Side-chain changes in a nanobody designed against YxiS

The starting design was a 122-residue nanobody (VHH) that sat against helices and an adjoining loop of YxiS, a protein from Bacillaceae, using all three CDRs and part of its framework. Every complex described here was modeled, and the binding outcomes are predictions drawn from those models rather than measurements.

Target sequence: MKDRVIENYQRDEEMMILIFAQWCVNHDLNPVDIYERAYPSQKNNEALKKAIDLTVSKEEADHIPNETLLAALSMFGNEELAFVVSEIKKKG

Starting design: QVQLVESGGGLVQAGGSLRLSCAASGRGANPDLTAWFRRAPGKEREFVAAIIDSGRMRYYTDSVKGRFTISRDHAKNTVSLQMNSLRPEDTAVYYCAAEDVDSDTGDTSISWGQGTRVTVSA

Backbone model:
């Protein structure tokens, strides 16, 4: 059961990871660095690498509000990443 | 606080169509992110589709791509899920969810509807 939940989360998370990666690009942030701050034990995340390859420059990108990213992260249960993003939002 | 009400569920034969609606109301009810999730009997909730209005972005889980379409009607403040070519495995309670941003603090939470039942018979 736990493995099945993890697999579903990872598949659904592809949308969330793409939104996150593009948000990072739009703010001149390195998505690998930010993700590693939230999940320091995770290495070689294939979904993140794929999402980064799909990003476009911030000049071409659609706008992604901070609140929208936080909502997406929360919907998929990524509260640690949401916390890291919210910390950056407070400073920026 | 955003309040969400789903409608449009029902019983339909395989191959048929249904259109679900998610109406948003309440203070500050204009969410940027609205999503549909579903929960089949005995299974975990799963993501179905999402729309991000500010980016004109639409996302679908793989099993519904090409069959389901999410859309937004700004005049009615509703988000719809058009479900075509329905299959028995689409049988579930469908929930809409939307961002609920506190305009004073910027804190983000998620509001969920009560759900609408979809049953697809073989």
């Amino acid at each position: 059961m736990k493995d099945r939940v993890i697999e579903n989360y990872q598949r659904d998370e592809e949308m969330m990871i793409l939104i996150f990666a593009q948000w990072c690009v739009n703010h001149d942030l390195n998505p690998v660095d930010i993700y590693e701050r939230a999940y320091p034990s995770q290495k070689n995340n294939e979904a993140l690498k794929k999402a980064i390859d799909l990003t476009v420059s911030k000049e071409e990108a659609d706008h992604i509000p901070n609140e929208t990213l936080l909502a997406a992260l929360s919907m998929f249960g990524n509260e640690e990443l949401a916390f890291v993003v919210s910390e950056i939002k407070k400073k920026g | 606080q955003v309040q969400l009400v789903e409608s449009g569920g029902g019983l339909v034969q395989a191959g048929g169509s249904l259109r679900l609606s998610c109406a948003a109301s309440g203070r500050g009810a204009n969410p940027d992110l609205t999503a549909w999730f579903r929960r089949a009997p005995g299974k975990e909730r799963e993501f179905v589709a999402a729309i991000i209005d500010s980016g004109r972005m639409r996302y679908y889980t793989d099993s519904v791509k090409g069959r389901f379409t999410i859309s937004r009607d700004h005049a009615k403040n509703t988000v719809s899920l058009q479900m075509n070519s329905l299959r028995p495995e689409d049988t579930a309670v469908y929930y809409c969810a939307a961002e609920d941003v506190d305009s004073d603090t910027g804190d983000t939470s998620i509001s969920w509807g009560q759900g609408t039942r979809v049953t697809v018979s073989a």

Residues are numbered sequentially along each chain, not by an antibody scheme. The binder's Leu33, Ala35, Phe37 and Ile110 gathered around target Met75, while its Phe47, Ile52 and Tyr59 covered a nonpolar patch that included target Met15, Ile19 and Phe76. Binder Asp32 and Glu99 each formed a hydrogen bond to target Thr68. CDR2 reached the target loop at Ile64 and Pro65, and CDR3 lay along target Glu67, Ala71 and Ser74. Each candidate was made from the running best, initially this design, and compared with it.

The first candidate carried G55I, in CDR2, and was predicted to bind better. Glycine had only grazed target Asp62 and His63, whereas isoleucine packed against target Ile19 and Ile64. The binder's Ile52, Met57 and Tyr59 lost their contacts with target Thr68, Ile64 and Ile19, respectively, but placing a branched hydrocarbon against two nonpolar side chains probably outweighed those losses. This candidate became the running best.

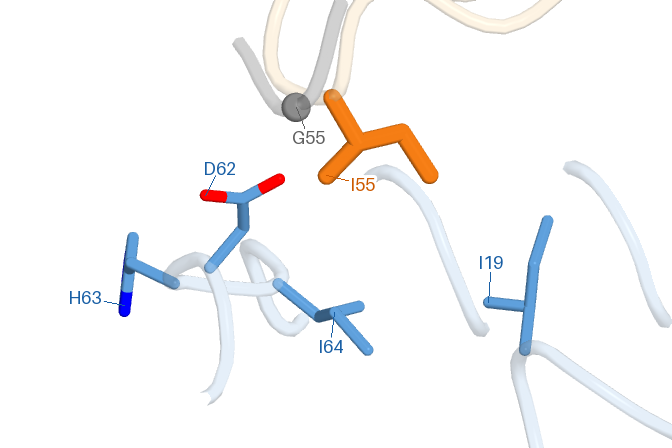
G55I is shown with the old residue in gray, the new side chain in orange, and target Ile19, Asp62, His63 and Ile64 in blue. The close-ups each come from a single predicted structure, whose polar contacts are dashed; a bond that most other predictions lack is treated as absent in the text.

With D32G, in CDR1, predicted binding was weaker. The aspartate had formed a hydrogen bond to target Thr68, and glycine was left with only marginal contact there. A carboxylate is a good acceptor for a threonine hydroxyl, so losing it was the likely cost, perhaps along with added flexibility in the loop.

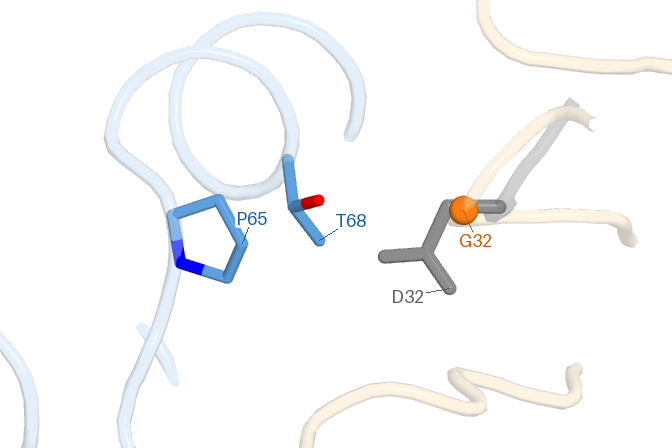
D32G is shown beside target Pro65 and Thr68.

Y59I, in CDR2, was expected to hurt binding. Both tyrosine and isoleucine rested on target Met15, so the contacts did not explain the difference. A broad aromatic ring may cover a methionine more fully than a shorter, branched side chain can.

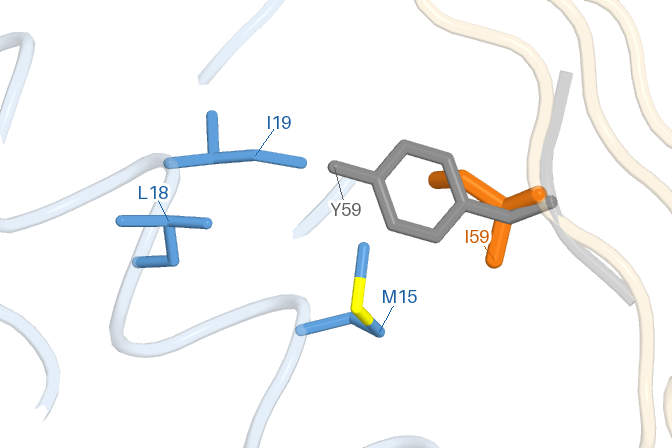
Y59I is shown with target Met15, Leu18 and Ile19.

The CDR1 change A35R greatly reduced predicted binding. Alanine had sat directly against target Met75, and with arginine the nanobody could not be placed reliably on the target. A long, charged side chain presumably had neither room nor a polar partner in the nonpolar cluster around that methionine.

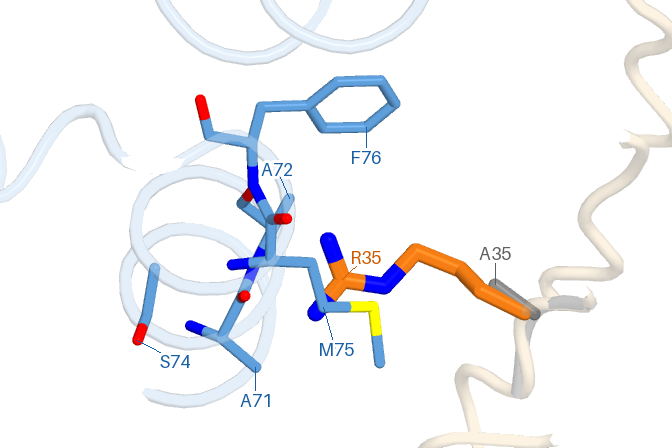
A35R is laid onto the earlier design's pose, near target Ala71, Ala72, Ser74, Met75 and Phe76.

The candidate with D32A was expected to be a far weaker binder. Alanine could not supply the aspartate's hydrogen bond to target Thr68, and no dependable binding arrangement emerged. Together with the glycine result, this suggested that the polar contact mattered, although it remained unclear why alanine fared worse than glycine.

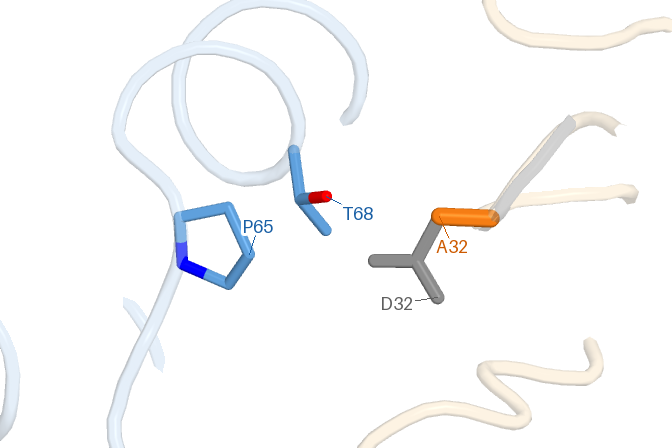
D32A is superimposed on the earlier design's pose, next to target Pro65 and Thr68.

T108P, in CDR3, reduced predicted binding. In the running best, threonine touched target Glu67, Leu70 and Ala71, of which proline kept only Leu70. Binder Ser54 also came away from target Pro65, and binder Val101 from target Glu67. Proline restricts the backbone and lacks an amide hydrogen, which may have kept the loop from lying closely along the helix.

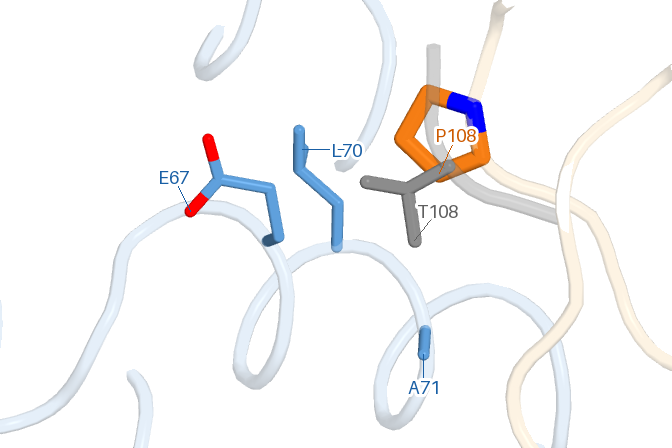
T108P is shown against target Glu67, Leu70 and Ala71.

Predicted binding was much weaker with I52N, in CDR2. Isoleucine had packed against target Ile19, and the asparagine variant gave no trustworthy model of the complex. The two side chains are similar in size, so the likely problem was a polar amide placed against a hydrocarbon that could not satisfy its hydrogen bonds.

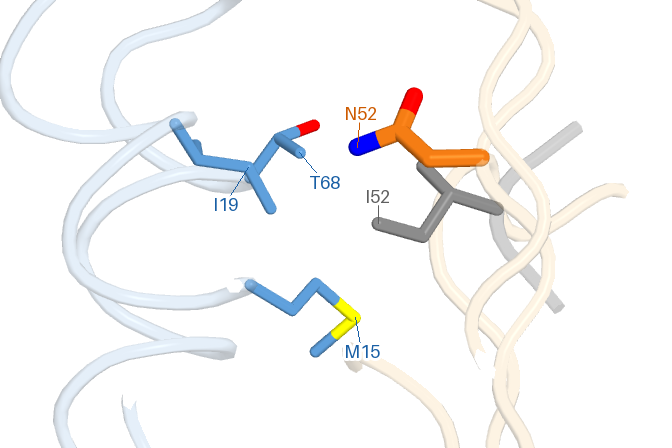
I52N is shown among target Met15, Ile19 and Thr68.

T108V improved predicted binding. Valine retained the threonine's contacts with target Glu67, Leu70 and Ala71, and binder Ile52 regained its contact with target Thr68. Valine has nearly the shape of threonine, with a methyl group in place of the hydroxyl, and probably suited the leucine and alanine surface better for that reason. The change joined G55I in the running best.

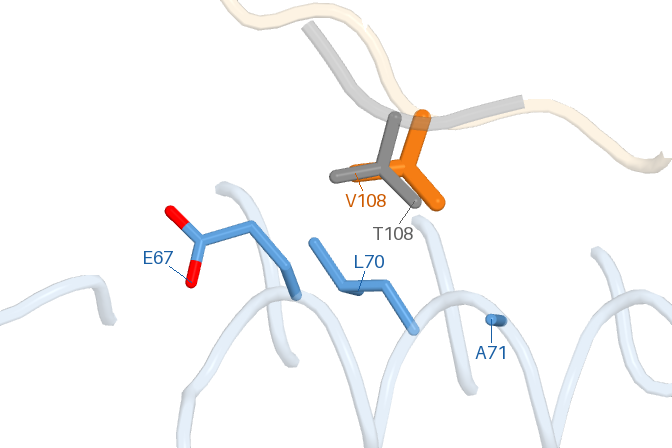
T108V is shown facing target Glu67, Leu70 and Ala71.

The next candidate combined I55V/E99D/S103G/V108P and was predicted to bind far worse. Val55 kept the isoleucine's contact with target Asp62 but no longer reached target Ile64. Asp99 only brushed target Ala71, on which the longer glutamate had rested, and Pro108 held target Leu70 while losing Glu67 and Ala71. Binder position 103 had no consistent contact before or after.

The nanobody also shifted on the target, losing the contact of its Ala35 with target Met75 and a hydrogen bond from its Tyr59 to target Glu14. Binder Glu46 moved away from the like charge of target Asp12, evidently without compensating. Reduced packing in both CDR2 and CDR3 was a plausible cause, but no single change could be blamed.

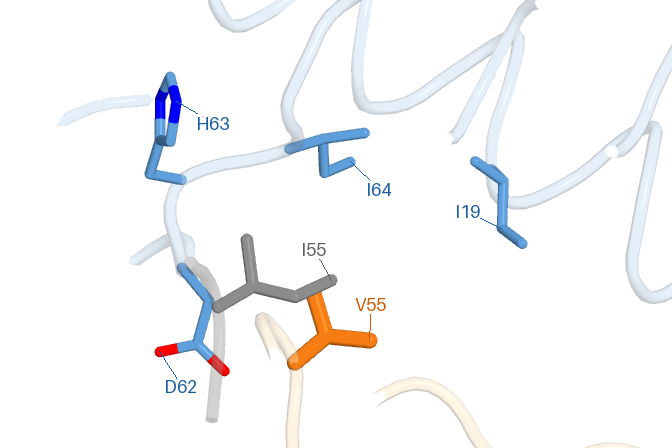
I55V is shown with target Ile19, Asp62, His63 and Ile64.

For I55F/R56K/A97I/V108Y, predicted binding was greatly reduced. Phe55 kept target Ile64 and exchanged Asp62 for Leu18 and Gln22. Lys56 touched target Asp62 without the salt bridge that arginine had made, and Ile97 pressed on target Met75, which alanine had scarcely reached. Tyr108 kept target Leu70 and Ala71, lost Glu67 and formed a hydrogen bond to Ser74. Target Thr68 gained a hydrogen bond from binder Glu99 but lost contact with binder Ile52. The missing salt bridge or crowding by three larger side chains may have outweighed the new contacts, though these effects could not be separated.

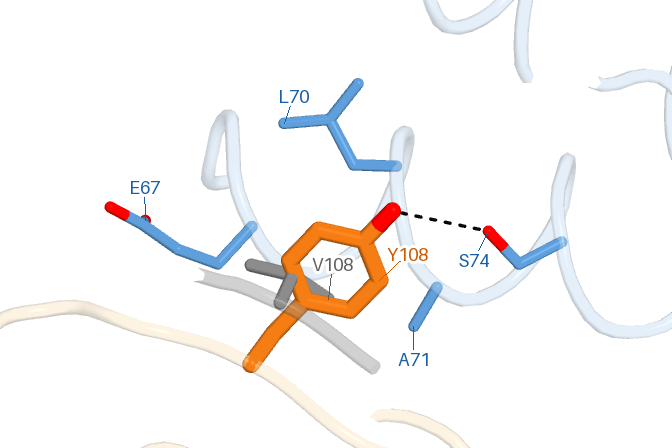
V108Y is shown alongside target Glu67, Leu70, Ala71 and Ser74.

The candidate carrying T34V/M57L/D107L/I110V was expected to be a stronger binder. Binder positions 34 and 107 made no lasting target contact in either form, and Leu57, like the methionine before it, only skimmed target Met15 and Ile19. Val110 preserved the isoleucine's contacts with target Ala71, Ser74 and Met75. Elsewhere, binder Glu99 gained a hydrogen bond to target Thr68, and binder Ala35 lost contact with target Met75. The changed residues' own contacts did not account for the gain, which may have come indirectly through loop shape. All four changes were carried forward as a set in the running best.

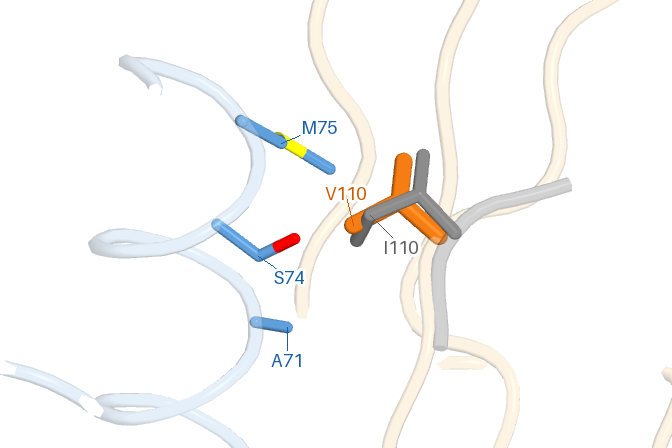
I110V is shown against target Ala71, Ser74 and Met75.

Together, I55V/R56H/S103G/V108P were expected to hurt binding. Val55 still met target Asp62 and Ile64, His56 was as marginal at target Asp62 as the arginine now was, and position 103 again had no stable contact. Pro108 kept target Glu67 and Leu70 but lost Ala71. The binder's Ile52, Val101 and Val110 also parted from target Thr68, Glu67 and Ser74, respectively. Every candidate with Pro108 had lost that position's contact with target Ala71, making proline a reasonable suspect, although this combination did not isolate it.

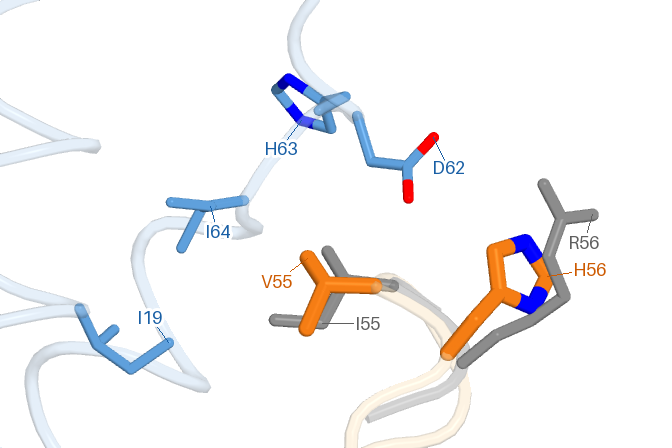
I55V and R56H are shown near target Ile19, Asp62, His63 and Ile64.

With S54D, in CDR2, the nanobody was predicted to bind worse. Serine had rested on target Pro65, whereas aspartate made only glancing contact with target Asp62, His63 and Pro65. Binder Leu57 settled onto target Met15 and Ile19, but binder Asp32 and Glu99 both lost their hydrogen bonds to target Thr68. A new negative charge near the target's Asp62 may have been repelled, disturbing the neighboring polar contacts.

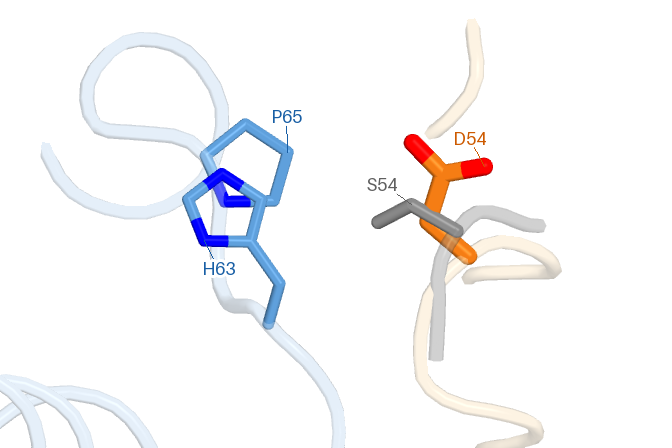
S54D is shown beside target His63 and Pro65.

E99Y, in CDR3, left predicted binding far weaker. Glutamate had lain against target Glu67 and Ala71 while forming a hydrogen bond to Thr68, and tyrosine instead contacted target Ala71 and Met75 as the nanobody changed position. Binder Ser54 gained a hydrogen bond to target Thr68, binder Val101 reached target Leu70 and Ala71, and binder Glu46 drew away from target Asp12. However, the binder's Ala50 and Ile52 lifted off target Met15 and Ile19. The bulky ring probably could not be accommodated without displacing CDR2 from that nonpolar patch.

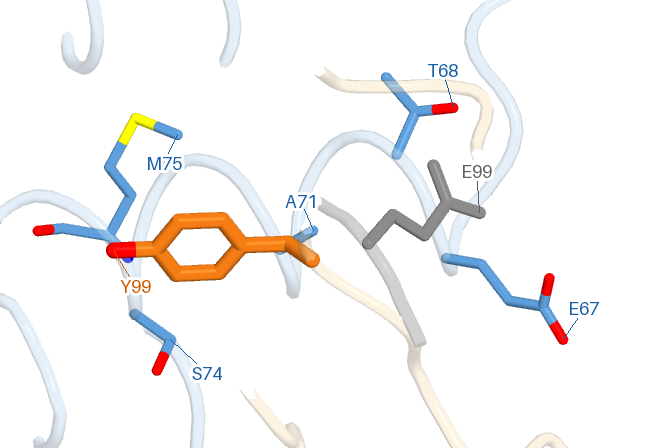
E99Y is shown with target Glu67, Thr68, Ala71, Ser74 and Met75.

Y59I was then tested on the updated running best, where it reduced predicted binding. Here tyrosine contacted target Glu14 and Met15 and formed a hydrogen bond to Glu14, while isoleucine kept only Met15. Binder Phe47 gained contact with target Asp12 and binder Glu46 moved away from it, but the binder's Ala50 and Ile52 lost target Met15 and Ile19. The same outcome in two backgrounds suggested that the ring's reach was useful, with the hydroxyl possibly contributing in this one.

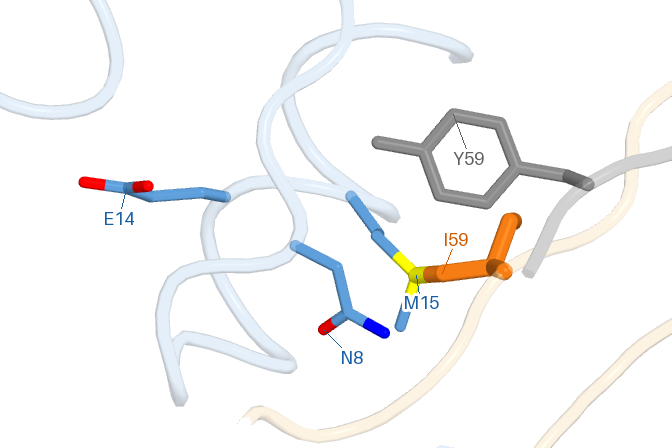
Y59I is shown near target Asn8, Glu14 and Met15.

The V108N candidate was expected to be a weaker binder. Asparagine kept target Leu70 and added a hydrogen bond to target Ser74, but gave up the valine's contacts with target Glu67 and Ala71. The new bond apparently did not repay the lost packing, perhaps because an amide must shed water to form it.

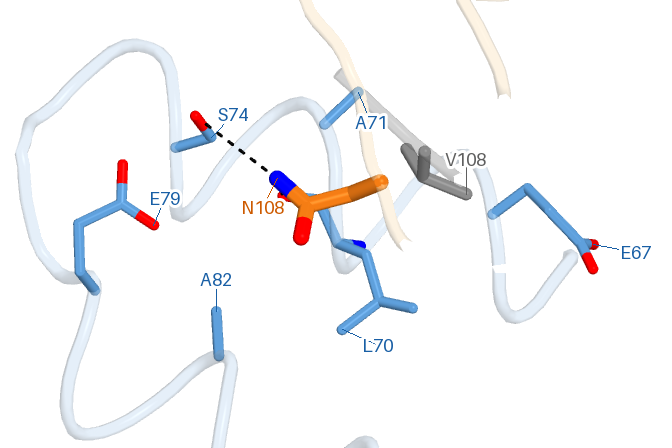
V108N is shown with target residues including Glu67, Leu70, Ala71 and Ser74.

The best design overall carried T34V/G55I/M57L/D107L/T108V/I110V. It was predicted to bind far better than the starting design, and its interface was modeled with confidence.

Final design: QVQLVESGGGLVQAGGSLRLSCAASGRGANPDLVAWFRRAPGKEREFVAAIIDSIRLRYYTDSVKGRFTISRDHAKNTVSLQMNSLRPEDTAVYYCAAEDVDSDTGLVSVSWGQGTRVTVSA

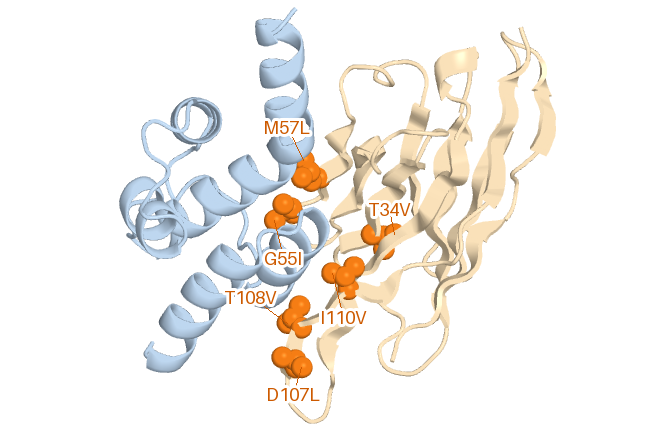
The final complex is shown with the target in pale blue, the binder in pale orange, and side chains that differ from the start as orange spheres.

Taken together, the predictions favored a binder that covered the nonpolar surface of YxiS with closely fitting side chains. The binder's Leu33, Phe37, Ala97 and Val110 surrounded target Met75, its Phe47, Ala50 and Tyr59 covered target Met15, and its Ile52 met target Ile19. The two individually supported gains were isoleucine at binder position 55, against target Ile64, and valine at 108, against target Leu70 and Ala71. The changes at 34, 57, 107 and 110 were supported only as a group. The favored polar contacts were those of binder Asp32 and Glu99 with target Thr68, and of binder Tyr59 with target Glu14. The final model also held a salt bridge from the binder's own Asp62 to target Arg11 and left binder Glu46 near the like-charged target Asp12, but neither position was varied.

On the binder, the predictions favored keeping position 35 small, 52 hydrophobic, 54 small and uncharged, and 59 aromatic. They argued against removing the carboxylate at 32, placing a bulky ring at 99, or using proline or asparagine at 108, and against trading established packing for an extra hydrogen bond.